The binder covered a patch of strands and neighbouring loops on an Imm1 family immunity protein from Plantactinospora, a surface where aromatic side chains lay among charged ones. All structures and binding effects described here were computed, not measured.

Target sequence: MTGKVTAYYLHEHGDGPVVVRTPGEMDRLIDDLLTQPFDNSVCTMYSSARPDRPNGFPDHEFAVAVNLEDAVGGLWFTGDGASWYTLGGPSRHDQVFYYYMESERDFPHDSEIPLDLVRQAAQEFLVTGGQRPTCVSWQRMPPSDLA

Starting binder: MKVILQHLGKKYEFDSSKSPEEIAKEALEIIKEAGSPYSIYAFYEYDDGKKEKEVYELVKEKLNQ

Structure prediction before any mutation:
Amino acid sequence: MTGKVTAYYLHEHGDGPVVVRTPGEMDRLIDDLLTQPFDNSVCTMYSSARPDRPNGFPDHEFAVAVNLEDAVGGLWFTGDGASWYTLGGPSRHDQVFYYYMESERDFPHDSEIPLDLVRQAAQEFLVTGGQRPTCVSWQRMPPSDLA
Amino acid sequence: MKVILQHLGKKYEFDSSKSPEEIAKEALEIIKEAGSPYSIYAFYEYDDGKKEKEVYELVKEKLNQ
Repeated sequence: MTGKVTAYYLHEHGDGPVVVRTPGEMDRLIDDLLTQPFDNSVCTMYSSARPDRPNGFPDHEFAVAVNLEDAVGGLWFTGDGASWYTLGGPSRHDQVFYYYMESERDFPHDSEIPLDLVRQAAQEFLVTGGQRPTCVSWQRMPPSDLA
Repeated sequence: MKVILQHLGKKYEFDSSKSPEEIAKEALEIIKEAGSPYSIYAFYEYDDGKKEKEVYELVKEKLNQ
């Protein structure tokens, strides 16, 4: 079934993540993320419905970035042998960046999507048990030296 | 002084006497094993964040080649 999502967007979540089990809880998490200073504008999420890899790490990572002032966000997904950022419309800014636990994270300039799609995608990630959301458009990123 | 990388509640302590380049190399091995580059960062327990930022920027450069 859906399982639960564990989420990290503040330093203290390293000692205990936020746990999300329902779409309503996911919307409240996004609301809370939107209230944080922009230095904490990225949340990473993991679904318990997906098995860990043999090395003990998750087989996926889903990141949600939000910007309350512009009413947009951006998504990152890695898993299933590839990595993606959302593909949004033409950029309104020369640079797009967010902050994960006070550390800068660059997003493609054309990756931003409306917040209502961010919420819809996060709910889909939860209810599908950690599948890459289908309600948004994606751009596949080139392979990295990580492999 | 400590340099700490935190990922999914796990903390990885690095020898703070090492150069940012050496620490970044060690962190990249953890990132390679984890497969989750955007959730990983280093920070210093006793630092004003400058060395942490240097380590992070070196890691980001290697990931974005």

At the start, the binder's first strand, first helix and adjoining loops met target Y46, R53, N55, F57, P58, W76 and L146. Its second helix reached target E104, R105, D106 and L146.

## Variant 1: A34->Q

Under A34->Q, predicted affinity went down. Binder A34, in the first helix, had rested against target F57 and hydrogen-bonded through its backbone to R53. With glutamine, no reliable pose emerged, perhaps because the longer side chain lacked room. The starting design remained the current lead.

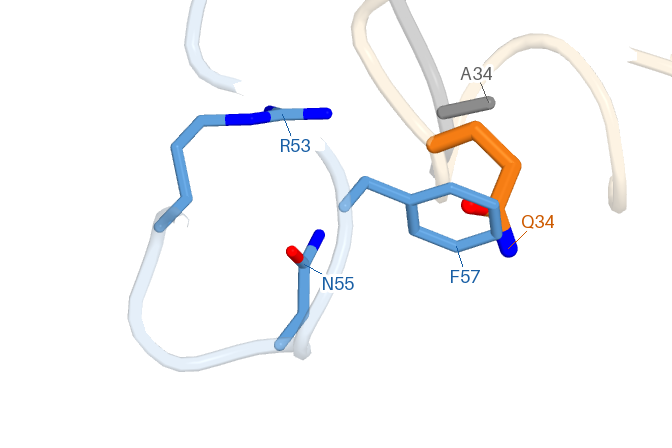
A34->Q laid onto the earlier pose near target R53, N55 and F57, with the old side chain gray, the new one orange and target residues blue. Only one of the repeated predictions is pictured each time, with dashes for its possible hydrogen bonds; some don't hold up in repeat predictions, and the text doesn't count them.

## Variant 2: G35->E and S36->Q

With G35->E and S36->Q adopted together, the target was predicted to be held far more tightly. These binder loop positions had only grazed target R53 and E61, respectively. Now E35 made a backbone hydrogen bond to R53, while Q36 lay against target T78 and hydrogen-bonded to it and to the P58 backbone. The loop seemed better anchored, though neither mutation could be credited alone. This became the current lead.

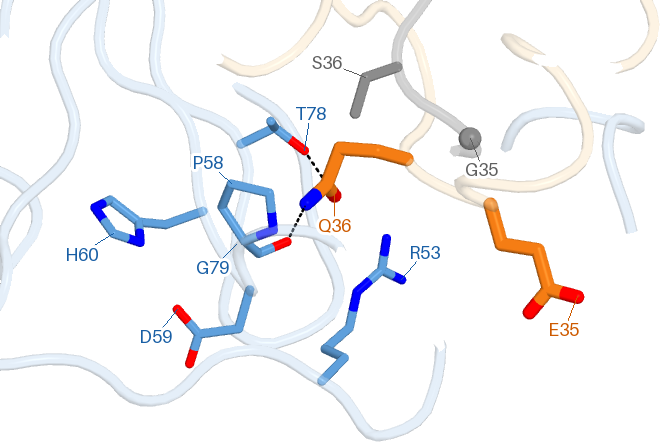
G35->E and S36->Q near target R53, P58 and T78, with the old binder laid onto the new pose.

## Variant 3: E33->Q

With E33->Q, the binder was expected to bind much as before. In the first helix, E33 had only brushed target N55 and F57. Glutamine removed the charge and formed a backbone hydrogen bond to N55, neither apparently mattering much. It was not kept.

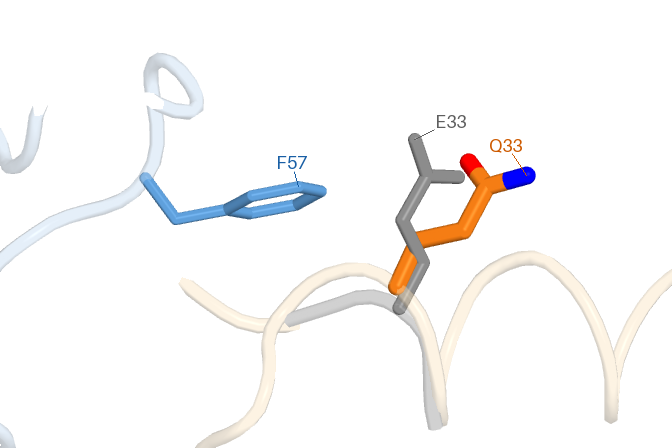
E33->Q beside target F57.

## Variant 4: P37->A

Predicted binding by the P37->A variant trailed that of the current lead. The loop proline had touched target S144 and made a backbone hydrogen bond to S83. Alanine held no lasting contact, and binder E35 and Q36 each lost a hydrogen bond. Proline's ring restricts the backbone and may have held this loop in shape, so far as one substitution could show. P37 stayed.

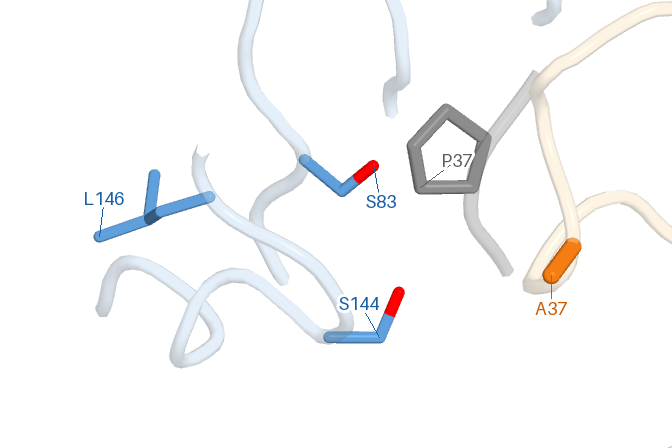
P37->A near target S83, S144 and L146.

## Variant 5: Y38->G

Taken on its own, Y38->G appeared to favor binding in the model. The loop tyrosine had lain against target W76, S83, M141 and S144 and hydrogen-bonded to the P142 backbone. Glycine retained only the backbone hydrogen bond to target R105, while elsewhere binder L8 reached target Y46 and binder A42 reached M101. Less bulk or more backbone freedom may have let the binder settle better. This became the current lead.

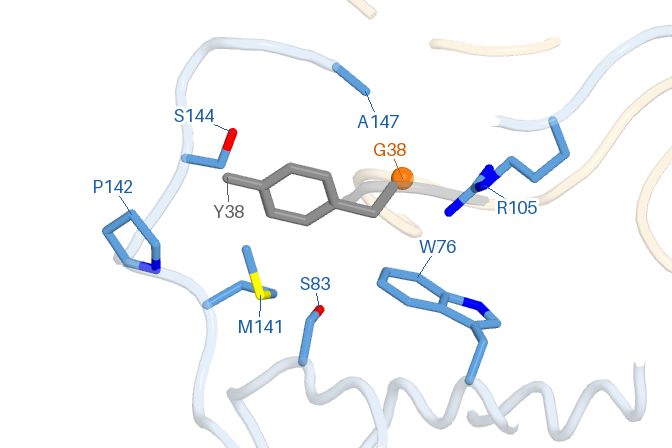
Y38->G among target W76, S83, R105, M141 and S144.

## Variant 6: Y12->M

Y12->M brought a large predicted decline from the current lead. Y12, in the binder's second strand, had scarcely reached target F57, and methionine had no stable contact. Other contacts shifted: binder G38 lost its hydrogen bond to target R105, and binder I40 left target T44. The ring may have supported the binder's own structure, since its direct contact hardly explained such a drop. Y12 stayed.

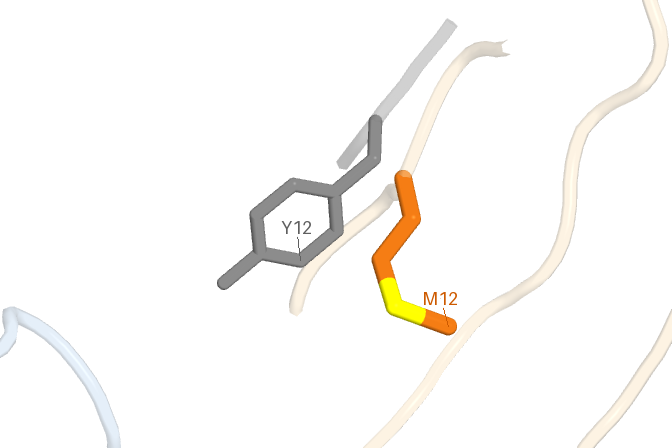
Y12->M with the old binder laid onto the new pose and no target residue near enough to draw.

## Variant 7: E45->A

Under E45->A, computed affinity went up. Neither side chain at this binder loop position held any contact with the target. However, binder E52 no longer sat close to target E102, so relief of repulsion between two negative charges was a possible indirect cause. This became the current lead.

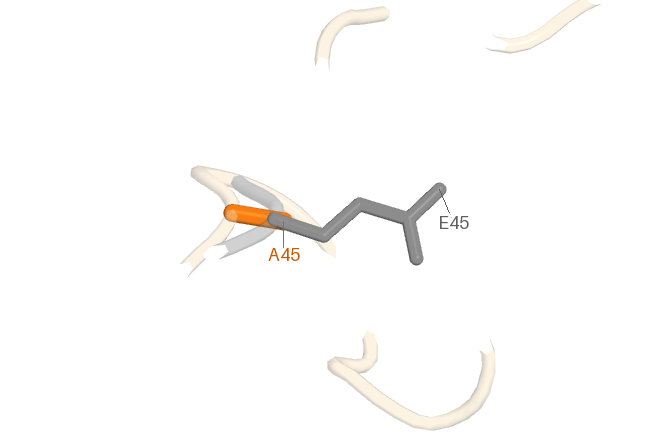
E45->A, with no target residue close enough to show.

## Variant 8: K25->Q

With K25->Q in place, the target was predicted to be held about equally tightly. This position in the binder's first helix had no persistent target contact before or after, which probably made its positive charge dispensable. The mutation was dropped.

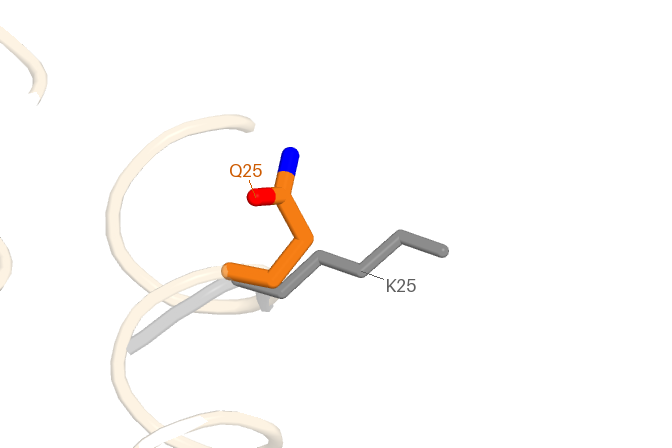
K25->Q, with no target residue within drawing range.

## Variant 9: I40->V

With I40->V, the binder was expected to bind about as well as before. The loop isoleucine had nestled among target T44, E61, W76, Y100 and R105, with a backbone hydrogen bond to E61. Valine, one carbon smaller, gave up W76 and R105 but kept the rest. A branched hydrophobic side chain of either size seemed sufficient, and the current lead retained I40.

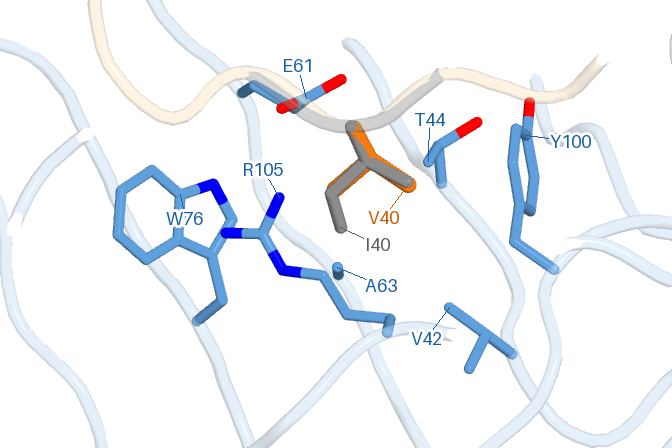
I40->V among target T44, E61, W76, Y100 and R105.

## Variant 10: Q6->M

Modelled binding by the Q6->M variant resembled that of the current lead. In the binder's first strand, glutamine had leaned on target Y100 and M101. Methionine kept M101 and traded Y100 for target Y8 and G14, apparently an even exchange. It was not carried forward.

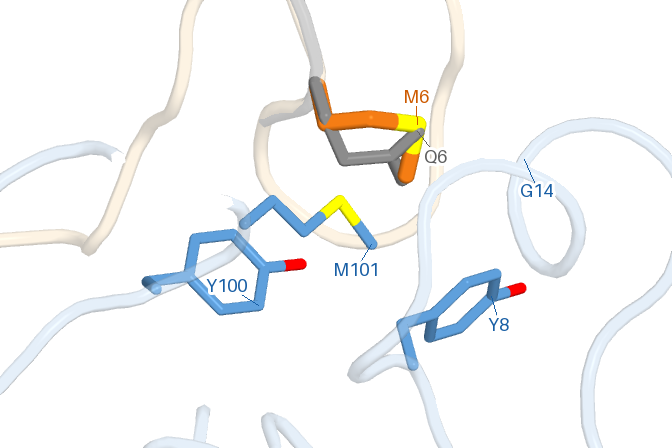
Q6->M near target Y8, G14, Y100 and M101.

## Variant 11: S39->A

By itself, S39->A appeared binding-neutral in the prediction. Both serine and alanine at this binder loop position only skimmed target E61, W76 and R105, suggesting that the hydroxyl contributed little. The current lead was unchanged.

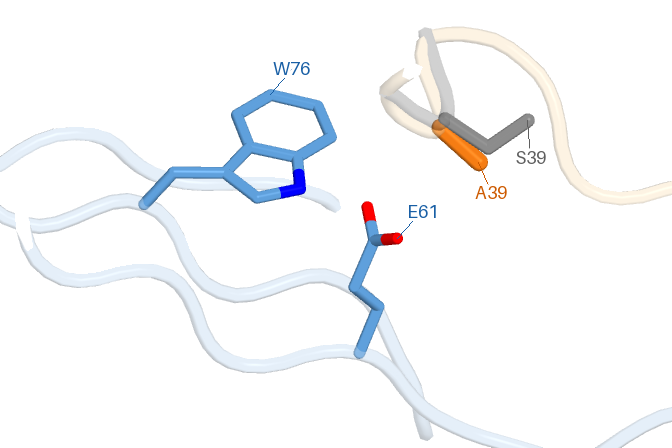
S39->A beside target E61 and W76.

## Variant 12: A34->S and K60->R

A34->S with K60->R showed no real departure from the current lead in predicted affinity. Serine preserved alanine's backbone hydrogen bonds to target R53 and N55 and its contact with F57, consistent with room for a small residue where glutamine had fared poorly. In the binder's second helix, arginine kept lysine's salt bridge to target D106 and added one to E104. Their separate effects were unknown, and neither was kept.

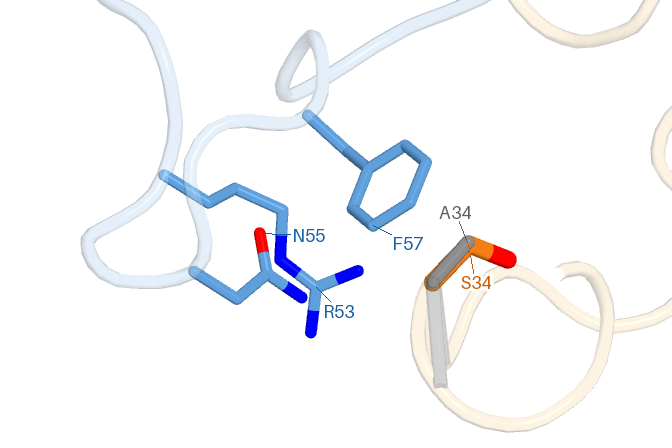
A34->S near target R53, N55 and F57.

## Variant 13: I40->D

Under I40->D, predicted affinity fell sharply. Aspartate in this binder loop kept the backbone hydrogen bond to target E61 and formed a salt bridge with R105, but lost isoleucine's packing against T44 and E61, which valine had preserved. Placing a carboxylate in a partly aromatic site, close to the acidic E61, probably cost more than the salt bridge repaid. I40 stayed.

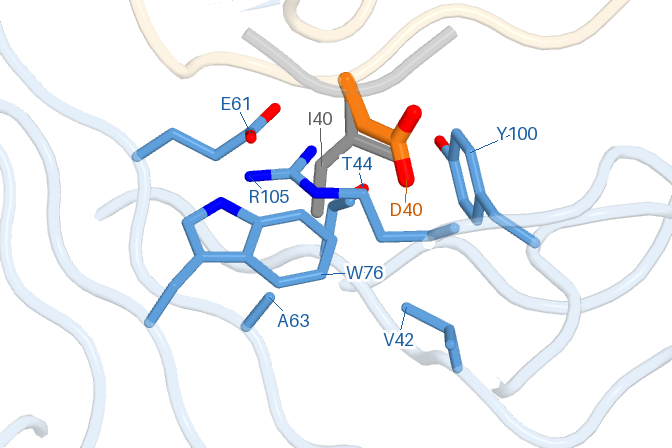
I40->D among target T44, E61, W76, Y100 and R105.

## Variant 14: G38->Y

With G38->Y, the target was predicted to be held more weakly. The restored loop tyrosine kept the backbone hydrogen bond to target R105 and added contacts with W76, M141, P142 and S144, while binder P37 moved from target L146 to S144. As in variant 5, the ring touched more yet seemed to suit the loop less. G38 stayed.

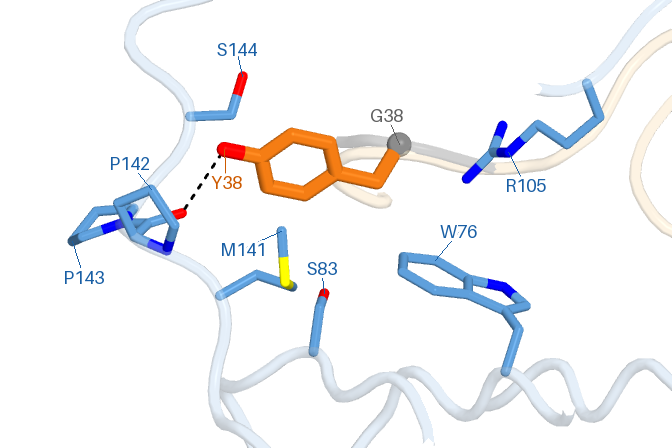
G38->Y among target W76, R105, M141, P142 and S144.

## Variant 15: E35->Y

With E35->Y, the binder was expected to bind less avidly. Tyrosine kept glutamate's backbone hydrogen bond to target R53 and reached target L146, but binder P37 lost its own contact with L146, and binder A34 its bond to target N55. The ring may have crowded the loop, or the negative charge may have been useful near R53. E35 stayed.

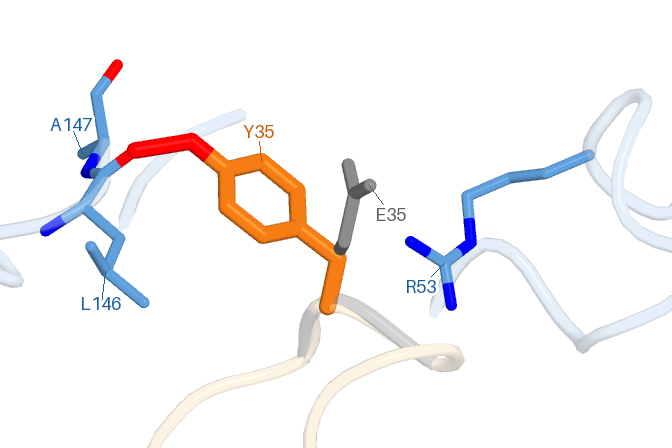
E35->Y near target R53, L146 and A147.

## Variant 16: Q36->L

Computed binding by the Q36->L variant matched that of the current lead fairly closely. Leucine in this binder loop still lay against target T78 and also touched D59 and H60, while binder A34 and E35 each lost a backbone hydrogen bond. The added packing may have offset those losses. It was not adopted.

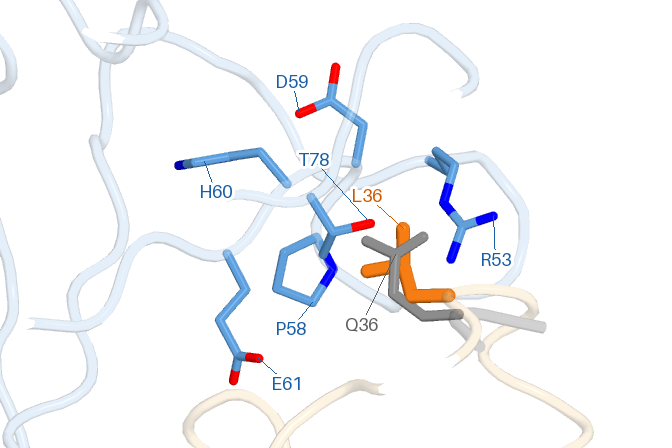
Q36->L near target D59, H60 and T78.

## Variant 17: I4->Y

Taken alone, I4->Y was predicted to favor binding. Neither residue at this position in the binder's first strand made a stable target contact, although binder K11 newly met target D15. The larger ring may have adjusted how the strands sat, but the contacts left the cause unclear. This became the current lead.

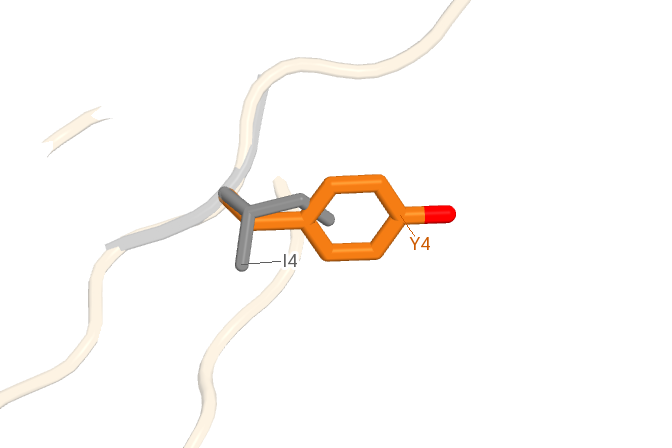
I4->Y, with no target residue near enough to appear.

## Variant 18: Q36->I

Q36->I left predicted affinity about level with the current lead. Glutamine in this binder loop had hydrogen-bonded to target R53 and touched T78, whereas isoleucine simply rested against both. The same neighbouring backbone bonds vanished as with leucine. Contact with T78, shared by all three side chains, seemed more important than polarity. Q36 stayed.

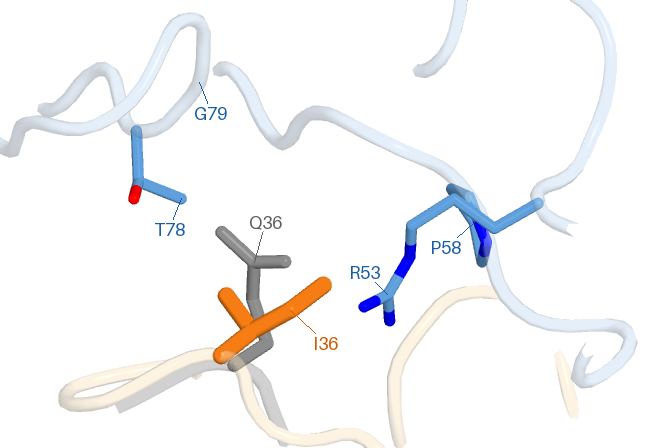
Q36->I near target R53, P58 and T78.

## The final design and its interface

Variant 17 was the best overall, carrying I4->Y, G35->E, S36->Q, Y38->G and E45->A. It was predicted to bind far better than the starting design, through a confidently modelled interface.

Final binder: MKVYLQHLGKKYEFDSSKSPEEIAKEALEIIKEAEQPGSIYAFYAYDDGKKEKEVYELVKEKLNQ

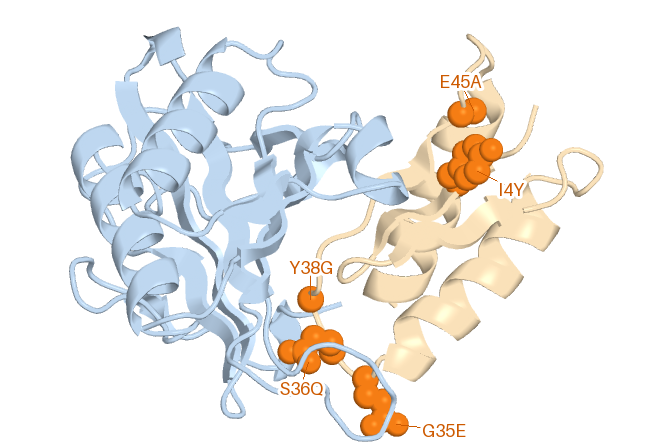
The final complex, with the target pale blue, the binder pale orange and side chains that differ from the start as orange spheres.

The predictions favored an interface centred on binder positions 34 to 40. They preferred a small residue at 34 against target F57, glutamate over tyrosine at 35 beside R53, and glutamine, leucine or isoleucine at 36 against T78. Proline suited 37, glycine suited 38 beside target R105, and isoleucine or valine suited 40 among target T44, E61 and Y100.

Around this core, binder L8 and K10 met target F57, binder K11 paired with target D15, binder Y56 contacted target E104, and binder K60 paired with target D106. Of these, only 60 was varied, and arginine appeared acceptable alongside A34->S. With little or no direct contact, tyrosine at binder positions 4 and 12 and alanine at 45 were also favored.

The predictions argued against long or bulky side chains at binder positions 34, 35 and 38, against replacing P37 with alanine, and most strongly against methionine at 12 or aspartate at 40, even when that aspartate gained a salt bridge.